# A minibinder against an archaeal pyridoxamine 5'-phosphate oxidase N-terminal domain-containing protein

The surface that the binder covers consists of one face of a helix and the loops on either side of it, with aromatic and aliphatic side chains interspersed among polar ones. It belongs to a pyridoxamine 5'-phosphate oxidase N-terminal domain-containing protein from Archaea. The binder has 63 residues and three helices. All structures and outcomes here are computed, and none has been confirmed by experiment.

Target sequence: MRIPEEIRNILYGNYFGYVCTSDKNDQPHLTPVFFIYDENSQKLFFITNDRSKKVKNLAENPNISITIDIRDPVNPFNNEGVMAQGTATITDKAPIYFLSEETLQLYYDIYQEFKSKYQKVIENKPLGENDVIIQINVEKIVYWKGPHFKSVLFKKDE

Starting binder: MKTEEEKAEEERQEAFALLREFRKKGPFSKKEKEEFKKELKKLIKEGNEMARFLYQLFFGPIQ

A model of the two together, with the target as the first chain:
């Protein structure tokens, strides 16, 4: 599904998002992540430590959202942003020698995207020993700019 | 003449072929790991980016 240009510009042009997860008791957890978005798969990806609170929360509750906001330092009424929400999949980090070729291809593609977008930070260390990739299957995006709001709903038949 | 896309696909298939052979021989043996490492380095020398990624994922920095 093709998304509106203003949403695409934010998702492809920005480095940080604030990801929200929650545990089984509905306690929210909100922290920043580096992310990438892939329009063709309708997925958003970030890398995190496999022992982080995010990963523990997502194992109990796959619901997740991420916000990317762009603040106008001169006119705050021109503030712009997106919130993407959906369900998360934690990539299997079991013995790396046995990861499927499909999973390895995904890791490679994600690594290349992170390398392209974030250069020095990822260039020498594509994945740490204790890192996992979180895949957000995006189900809804809300966009805002000043007084204007727009929502995009994604089909689930893929 | 091969396109860049065709060359990239061939390089990916070469790297995965090495991985498949490594898996058949038992990936836990120190001997088989060193052989796989050596074969990946050959492909890295030829510019194979998938082989570079597999090396870094399985064995860390290239040295």
């Amino acid at each position: 599904m093709r998304i509106p240009e203003e949403i695409r510009n934010i998702l492809y042009g920005n480095y940080f998002g604030y990801v929200c997860t929650s545990d089984k008791n509905d306690q929210p957890h909100l922290t920043p992540v580096f992310f990438i978005y892939d329009e063709n798969s309708q997925k958003l990806f970030f890398i995190t430590n496999d022992r982080s609170k995010k990963v523990k929360n997502l194992a109990e509750n796959p619901n997740i959202s991420i916000t990317i906001d762009i603040r106008d330092p001169v006119n705050p009424f021109n503030n712009e942003g997106v919130m993407a929400q959906g369900t998360a999949t934690i990539t299997d980090k079991a013995p790396i020698y046995f990861l499927s070729e499909e999973t390895l291809q995904l890791y490679y593609d994600i690594y290349q995207e992170f390398k392209s977008k974030y250069q020095k930070v990822i260039e020498n260390k594509p994945l740490g020993e204790n890192d996992v990739i979180i895949q957000i299957n995006v189900e809804k995006i809300v966009y805002w700019k000043g007084p204007h709001f727009k929502s995009v709903l994604f089909k689930k038949d893929e | 003449m091969k396109t860049e896309e065709e060359k990239a696909e061939e390089e990916r298939q070469e790297a995965f072929a090495l991985l498949r052979e490594f898996r058949k021989k038992g990936p836990f043996s120190k001997k088989e790991k060193e052989e796989f490492k050596k074969e990946l380095k050959k492909l890295i020398k030829e510019g194979n980016e998938m082989a570079r990624f597999l090396y870094q994922l399985f064995f860390g920095p290239i040295q």

Each variant is made from the best design so far, called the parent, and compared with it. Target residues are labelled as such; all others belong to the binder.

## Helices 1 and 3 against the target

Phe16Asn/Arg23Phe/Met50Trp alters both helices. In the parent, Phe16 rests on target Glu101 and Leu104, Arg23 hydrogen-bonds to the backbone of target Tyr97 and Leu99, and Met50 lies against target Tyr108. The predicted call: far worse. No reliable binding geometry emerges. Phenylalanine cannot reproduce arginine's hydrogen bonds, a plausible cost, though the other substitutions may contribute.

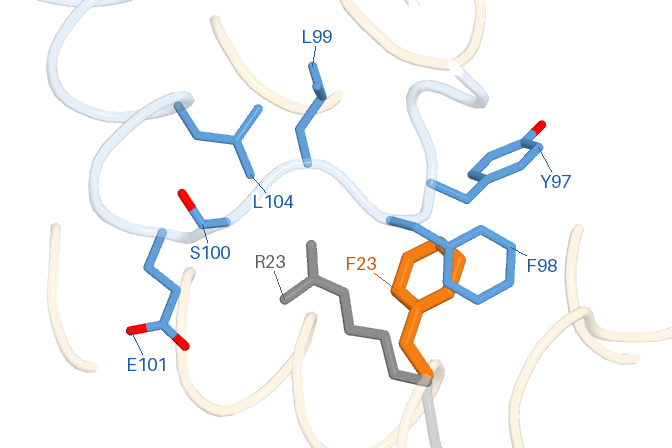
Arg23Phe, overlaid on the parent's pose near target Tyr97, Phe98 and Leu99, with the old side chain gray, the new one orange and target residues blue. Dashes in these pictures mark polar contacts in a single prediction; the text counts only contacts that most of the models share.

Glu21Lys/Glu32Val/Leu57Tyr/Phe58Met replaces two glutamates that lack steady contacts, along with Leu57, which touches target Leu127, and Phe58, which touches target Ile96 and Tyr97. Against the target, this form is predicted to perform better than the parent, and all four substitutions are carried forward. Tyr57 hydrogen-bonds to the backbone of target Ala94 and meets target Ile96, Leu99, Tyr107, Gly128 and Glu129. Met58 keeps the contact with target Ile96, while positions 21 and 32 remain unengaged. Tyrosine's combination of a broad ring and a polar tip is the likeliest source of the gain.

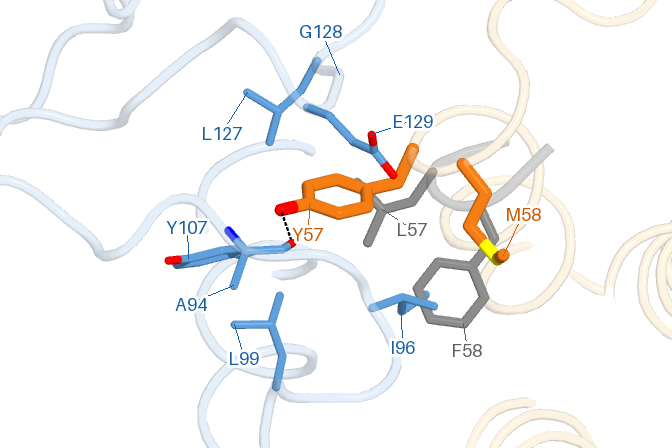
Leu57Tyr/Phe58Met with target Ala94, Ile96, Leu99, Tyr107 and Leu127.

In Phe16Tyr/Lys31Glu/Phe59Asn, only Phe16 starts with steady partners, target Glu101 and Leu104. The expectation is that this set strengthens binding, and it becomes the parent. Tyr16 lies along target Glu101 and Gln105 and hydrogen-bonds to both, Asn59 reaches target Glu129, and Glu31 makes no lasting contact. Elsewhere, Leu19 meets target Ile96, and Tyr57 trades target Gly128 and Glu129 for target Lys93 and Leu104. The benefit may come from this resettling as much as from the new hydrogen bonds.

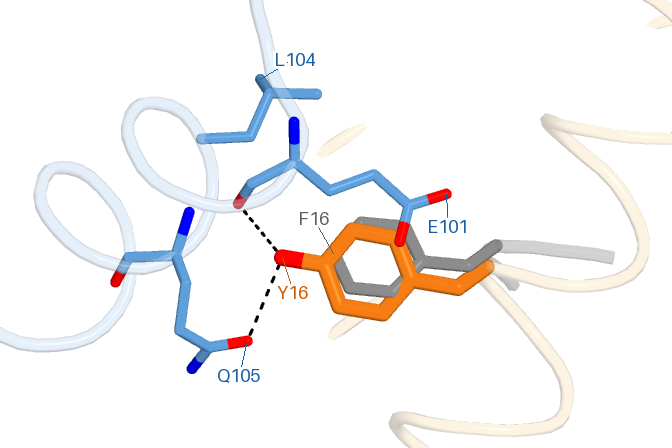
Phe16Tyr with target Glu101, Leu104 and Gln105.

## Helix 1, the following loop and the aromatic contacts

Arg12Ile/Tyr16Arg/Pro27Arg/Phe28Tyr changes Tyr16 together with Arg12, which grazes target Gln105, and two loop residues: Pro27 on target Tyr97, and Phe28 on target Ile96 and Tyr97. The binder bearing these substitutions is predicted to underperform the parent by a wide margin. Arg16 forms a salt bridge with target Glu101 and a hydrogen bond to target Gln105, and Ile12 reaches target Tyr108. However, Tyr28 leaves target Ile96, and Arg27 only brushes target Tyr97. The new interactions apparently do not repay the lost packing.

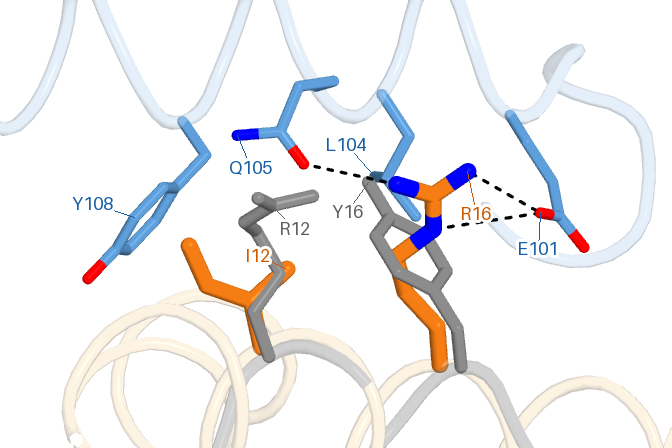
Tyr16Arg/Arg12Ile with target Glu101, Leu104, Gln105 and Tyr108.

Tyr16Leu/Leu19Gln/Phe28Tyr/Phe53Tyr revisits positions 16 and 28. It also replaces Leu19, on target Ile96, and Phe53, which sits among target Tyr107, Tyr108, Tyr111 and Leu127. With this set present, the binder's hold is expected to loosen sharply. The binder can no longer be placed with confidence, perhaps because polar groups have entered several nonpolar contacts, where shedding water is costly.

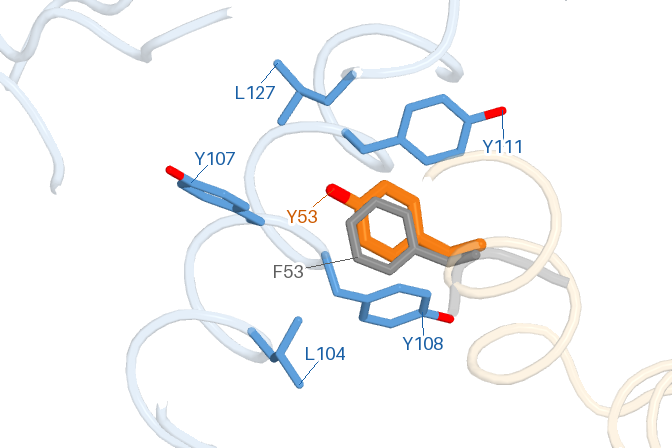
Phe53Tyr with target Tyr107, Tyr108, Tyr111 and Leu127.

Arg20Tyr/Phe28Trp/Phe53Asp/Tyr57Val replaces the arginine paired with target Glu101, the rings of Phe28 and Tyr57 on target Ile96, and Phe53 among the target tyrosines. When these enter the parent, predicted binding is greatly weakened. No dependable complex results. A carboxylate probably suits the aromatic patch poorly, and valine has neither the reach nor the hydroxyl of Tyr57.

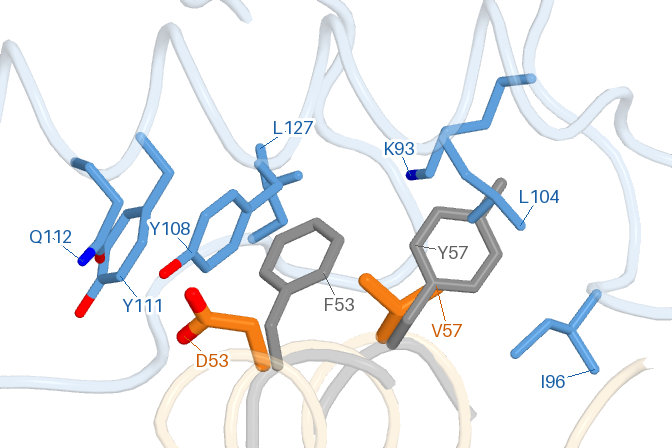
Tyr57Val/Phe53Asp, overlaid on the parent's pose, with target Ile96, Leu104, Tyr108 and Tyr111.

## The end of helix 3 and position 16

Met50Thr/Gln56Glu/Asn59Tyr changes residues that touch target Tyr108, Pro126 and Glu129, respectively. The computed call: far worse. The binder's placement is uncertain, leaving no contacts to explain the loss. One possibility is that Glu56 brings an unwelcome negative charge near the loop bearing target Glu129.

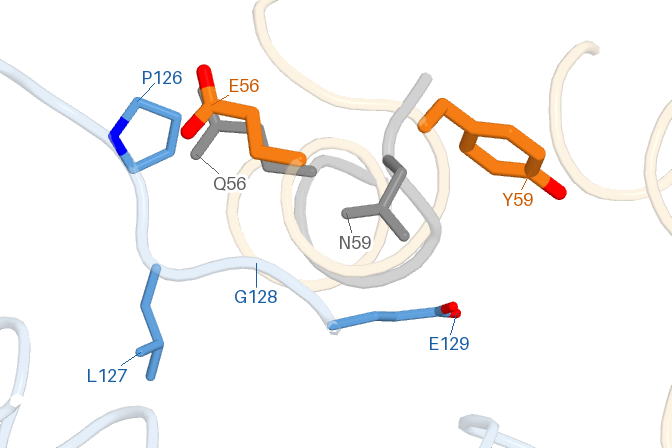
Gln56Glu/Asn59Tyr with target Pro126, Leu127, Gly128 and Glu129.

Tyr16Phe/Gln56Glu/Asn59Phe again alters the partners of target Pro126 and Glu129, and removes the hydroxyl from the ring beside target Glu101 and Gln105. Against the target, this form is modelled as performing far worse than the parent. Phe16 stays on the target helix without hydrogen bonds, Glu56 still meets target Pro126, and Phe59 has no steady partner. Leu19 loses target Ile96, and Tyr57 loses target Lys93 and Leu104. These indirect losses may matter, and Glu56 is again a suspect, although it is not tested alone.

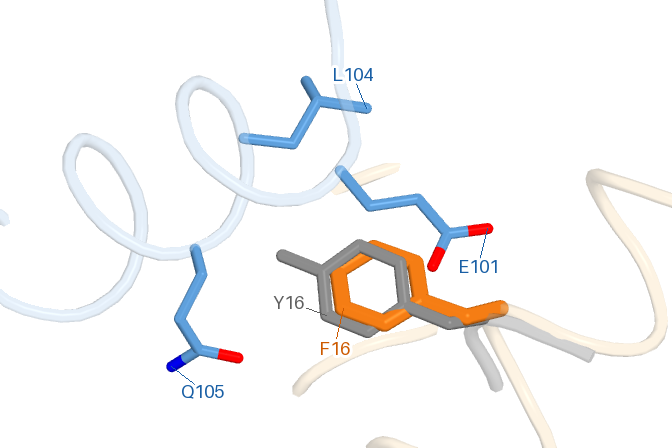
Tyr16Phe with target Glu101, Leu104 and Gln105.

Tyr16Phe/Phe28Met/Gln56Glu/Tyr57Phe repeats two of those substitutions, while replacing Phe28, on target Ile96 and Tyr97, and Tyr57, bonded to target Ala94. The expectation is that binding weakens greatly. Phe57 loses that bond and leans toward target Leu127, Gly128 and Glu129, making a backbone hydrogen bond with the last. Met28 retains only target Tyr97, and Glu56 leaves target Pro126. The shift suggests that the hydroxyl of Tyr57 helps to position its ring.

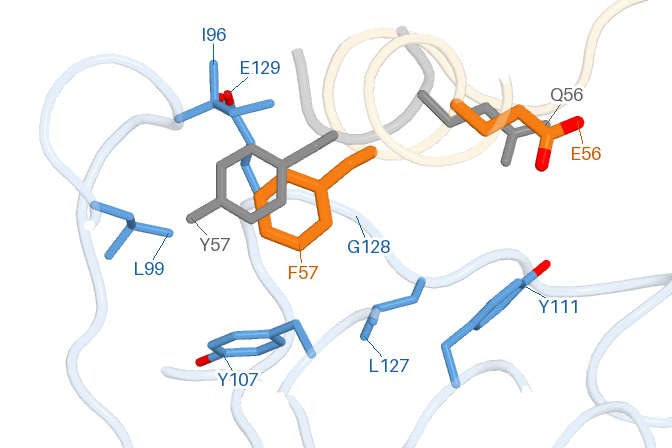
Tyr57Phe/Gln56Glu with target Ile96, Tyr107, Tyr111, Leu127 and Glu129.

Tyr16Phe/Tyr57Leu/Asn59Leu exchanges the polar partners of target Gln105, Ala94 and Glu129 for hydrocarbon side chains. The binder bearing them is predicted to fall far short of the parent. Phe16 rests on target Glu101 and Leu104, Leu57 reaches only target Pro95 and Ile96, and Leu59 finds no lasting contact. Leucine probably fills too little of the space that Tyr57 occupies.

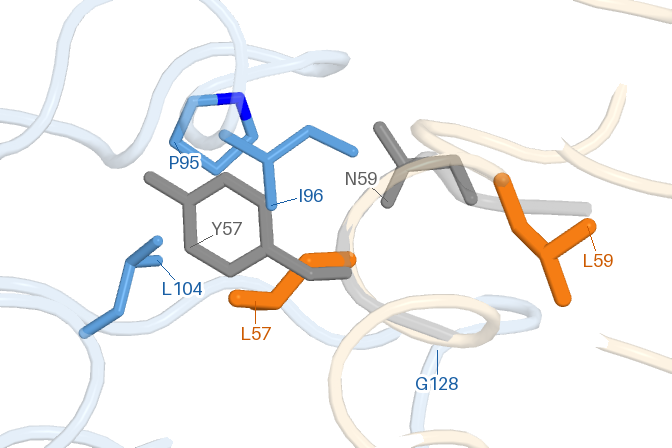
Tyr57Leu/Asn59Leu with target Pro95, Ile96, Leu104 and Gly128, the parent overlaid on the new pose.

Arg12Asp/Tyr16Phe/Leu54Phe/Asn59Met changes Arg12 and Tyr16 beside target Gln105, Leu54 on target Ile96 and Leu104, and Asn59 on target Glu129. When these enter the parent, predicted binding improves, and all four are carried forward. Phe54 meets the same partners as leucine, Phe16 stays against target Glu101 and Gln105, Asp12 grazes target Gln105 and Tyr108, and Met59 has no steady contact.

The contacts do not readily explain the gain, though the larger Phe54 may fill its nonpolar site more fully. The hydrogen bonds of Tyr16 are evidently dispensable here, so Tyr16Phe alone is unlikely to account for the preceding losses.

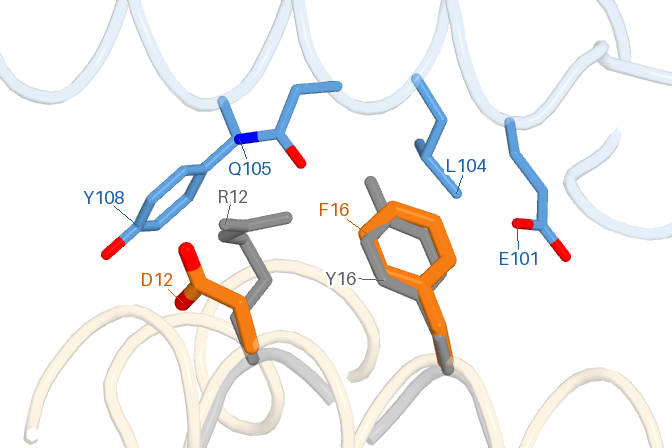
Tyr16Phe/Arg12Asp with target Glu101, Leu104, Gln105 and Tyr108.

## The nonpolar centre around target Ile96

Phe16Trp/Phe28Tyr/Phe53Tyr/Met58Ser alters Phe16 on target Glu101 and Gln105, Phe53 among the target tyrosines, and Phe28 and Met58 on target Ile96. With this set present, the binder's hold is expected to loosen. Trp16 adds a hydrogen bond to target Gln105, and Tyr53 keeps its predecessor's partners. Tyr28, however, exchanges target Ile96 for target Phe98, and Ser58 only skims target Ile96 and Glu129. Poorer coverage of that isoleucine is a likely cost.

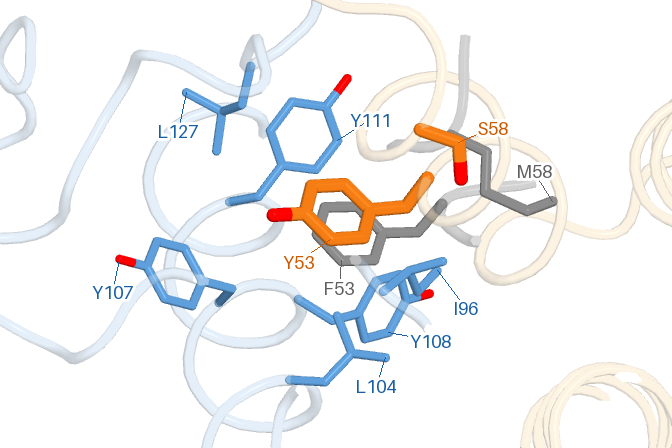
Phe53Tyr/Met58Ser with target Ile96, Tyr107, Tyr108 and Tyr111.

Phe16Arg/Arg23Asn/Phe53Ala/Phe54Ala replaces three rings that meet the target helix, plus Arg23, which hydrogen-bonds to the backbone of target Ile96, Tyr97 and Leu99. The predicted call: far worse. No convincing bound arrangement remains. The alanines presumably leave nonpolar surface uncovered, and asparagine is probably too short to stand in for arginine.

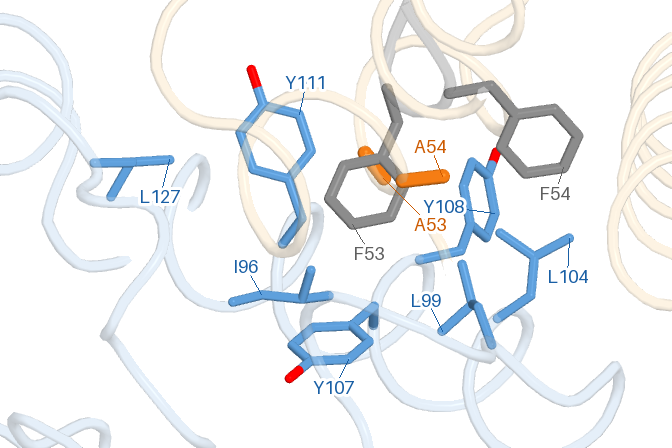
Phe53Ala/Phe54Ala with target Ile96, Leu104, Tyr107, Tyr108 and Tyr111.

Leu19Tyr/Phe36Thr/Phe54Ile/Pro61Ala changes Leu19 and Phe54 on target Ile96, Phe36 at its fringe, and Pro61 on target Gly128. Against the target, this form is predicted to perform far worse than the parent. Its position on the target is unresolved. Enlarging one side chain while shrinking two others may spoil the fit around the isoleucine, or the binder's own core.

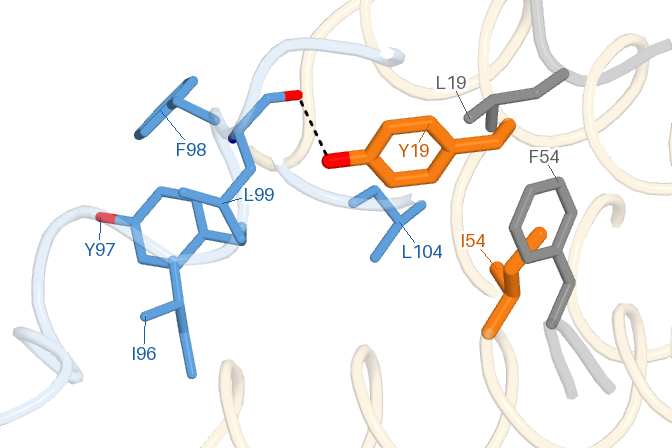
Leu19Tyr/Phe54Ile with target Ile96, Tyr97, Leu99 and Leu104.

Leu19Ile/Arg20Ser/Phe36Asn/Phe53Tyr alters two neighbours of target Ile96, the salt bridge to target Glu101, and the ring among the target tyrosines. The expectation is much weaker binding, and no trustworthy complex is obtained. Since Tyr53 keeps its contacts in another variant, the missing salt bridge or disturbed packing at positions 19 and 36 seems the likelier cause.

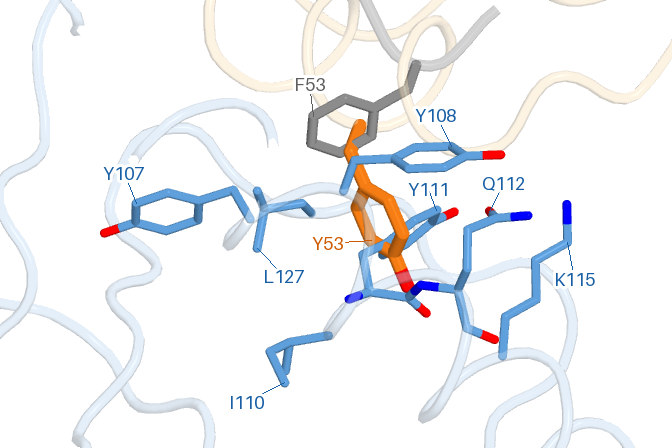
Phe53Tyr, overlaid on the parent's pose, with target Tyr107, Tyr108, Tyr111 and Leu127.

## The target loop at Ala94 and the rim at Tyr108

Glu49Lys/Phe54Leu/Tyr57Phe/Met58Phe replaces Glu49, on target Tyr108, and three residues touching target Ile96, including the tyrosine bonded to target Ala94. The binder bearing this set is predicted to underperform the parent badly. Phe57 again moves toward target Leu127 and Gly128, while Phe58 takes over its contacts with target Lys93, Ile96, Leu99 and Leu104. Leu54 keeps the same partners, and Lys49 merely brushes target Tyr108. Covering the patch with another ring apparently cannot replace a hydrogen-bonded tyrosine.

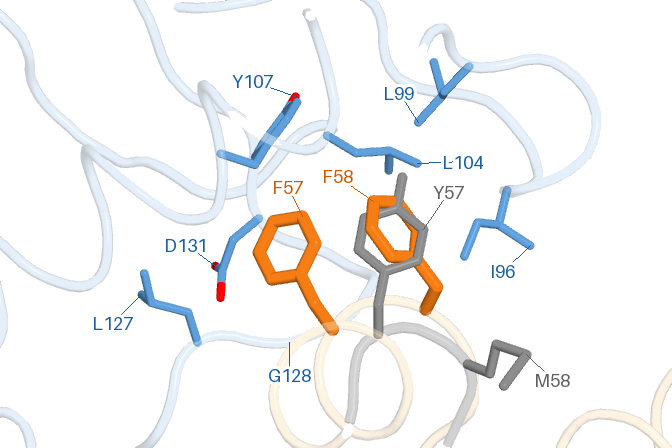
Tyr57Phe/Met58Phe with target Ile96, Leu99, Leu104, Leu127 and Gly128.

Arg23Gln/Gly26Tyr/Phe36Val/Glu49Thr changes Arg23 on the target loop's backbone, Gly26 and Phe36, which graze target Tyr97 and Ile96 respectively, and Glu49 on target Tyr108. With these present, the hold is expected to loosen greatly. Tyr26 lies against target Tyr97 and Phe98, and Thr49 hydrogen-bonds to target Tyr108, but Gln23 bonds only to target Tyr97 and Val36 loses touch. Phe28 and Tyr57 also shed contacts. Gains at the rim seem unable to offset losses at the centre.

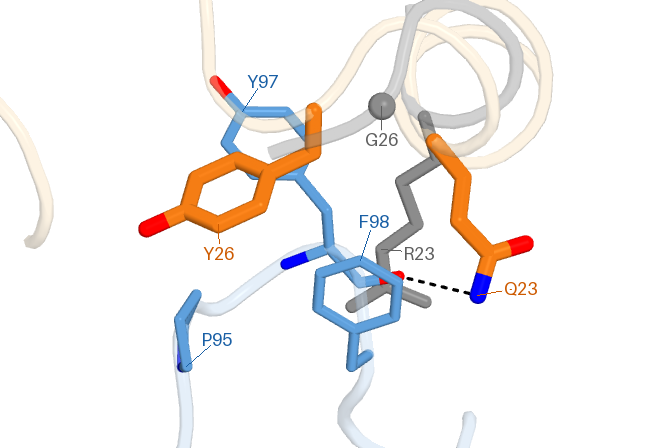
Arg23Gln/Gly26Tyr with target Pro95, Tyr97 and Phe98, the parent overlaid on the new pose.

Arg23Phe/Pro27Lys/Glu49Leu/Tyr57Gln replaces both residues that hydrogen-bond to the target loop's backbone, along with Pro27 on target Tyr97 and Glu49 on target Tyr108. When these enter the parent, modelled binding is severely weakened. The binder finds no well-defined seat, plausibly because phenylalanine offers no side-chain donor and glutamine lacks tyrosine's broad face.

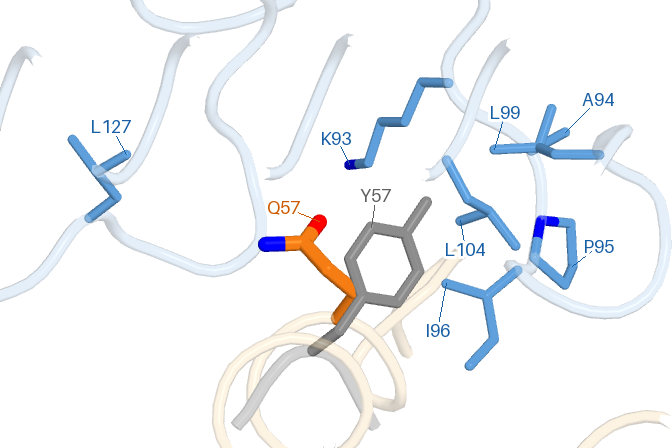
Tyr57Gln with target Lys93, Ala94, Ile96, Leu99 and Leu104.

Met50Phe/Phe54Leu/Tyr57Leu/Met58Phe changes Met50, on target Tyr108, and returns three partners of target Ile96 to their starting identities. The computed call: far worse. No secure placement is found. All the incoming side chains are nonpolar, which suggests that this surface requires a particular shape and hydrogen bonding as well as hydrophobicity.

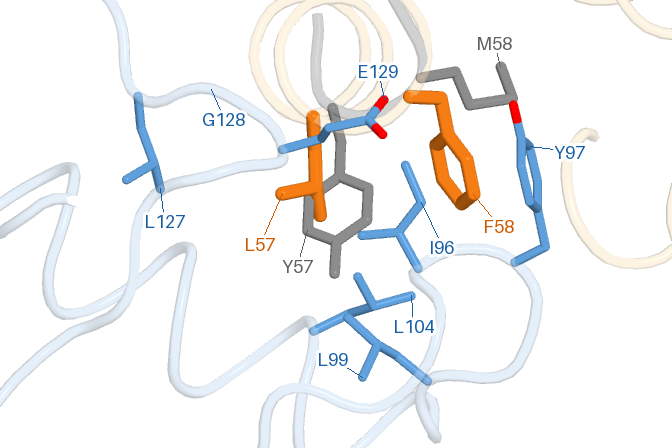
Tyr57Leu/Met58Phe with target Ile96, Tyr97, Leu99, Leu104 and Leu127.

## The interface as a whole

The best design is the variant produced by Arg12Asp/Tyr16Phe/Leu54Phe/Asn59Met. Relative to the start, it carries Arg12Asp/Glu21Lys/Lys31Glu/Glu32Val/Leu54Phe/Leu57Tyr/Phe58Met/Phe59Met, with position 16 back at phenylalanine. It is predicted to bind far better than the starting binder, and its interface is modelled with confidence.

Final binder: MKTEEEKAEEEDQEAFALLRKFRKKGPFSKEVKEEFKKELKKLIKEGNEMARFFYQYMMGPIQ

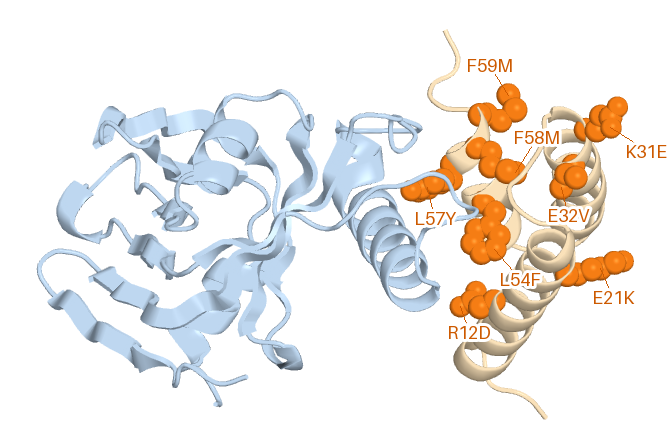
The whole final complex, with the target pale blue, the binder pale orange and side chains that differ from the start as orange spheres.

The predictions favor close nonpolar coverage of target Ile96, supplied by Leu19, Phe28, Phe54 and Met58, with Phe54 also covering target Leu104. They favor side chains that can hydrogen-bond to the neighbouring loop backbone: tyrosine at 57 for target Ala94, and arginine at 23 for target Ile96, Tyr97 and Leu99. Along the target helix, the preferred arrangement has phenylalanine or tyrosine at 16, Arg20 paired with target Glu101, Phe53 among the target tyrosines, and Glu49 and Met50 against target Tyr108.

Because the substitutions come in groups, each preference remains an inference. The predictions argue against replacing Tyr57 or Arg23, placing small or charged residues at 53, introducing glutamate at 56, shrinking Phe36, or uncovering target Ile96, even in exchange for new contacts at the rim.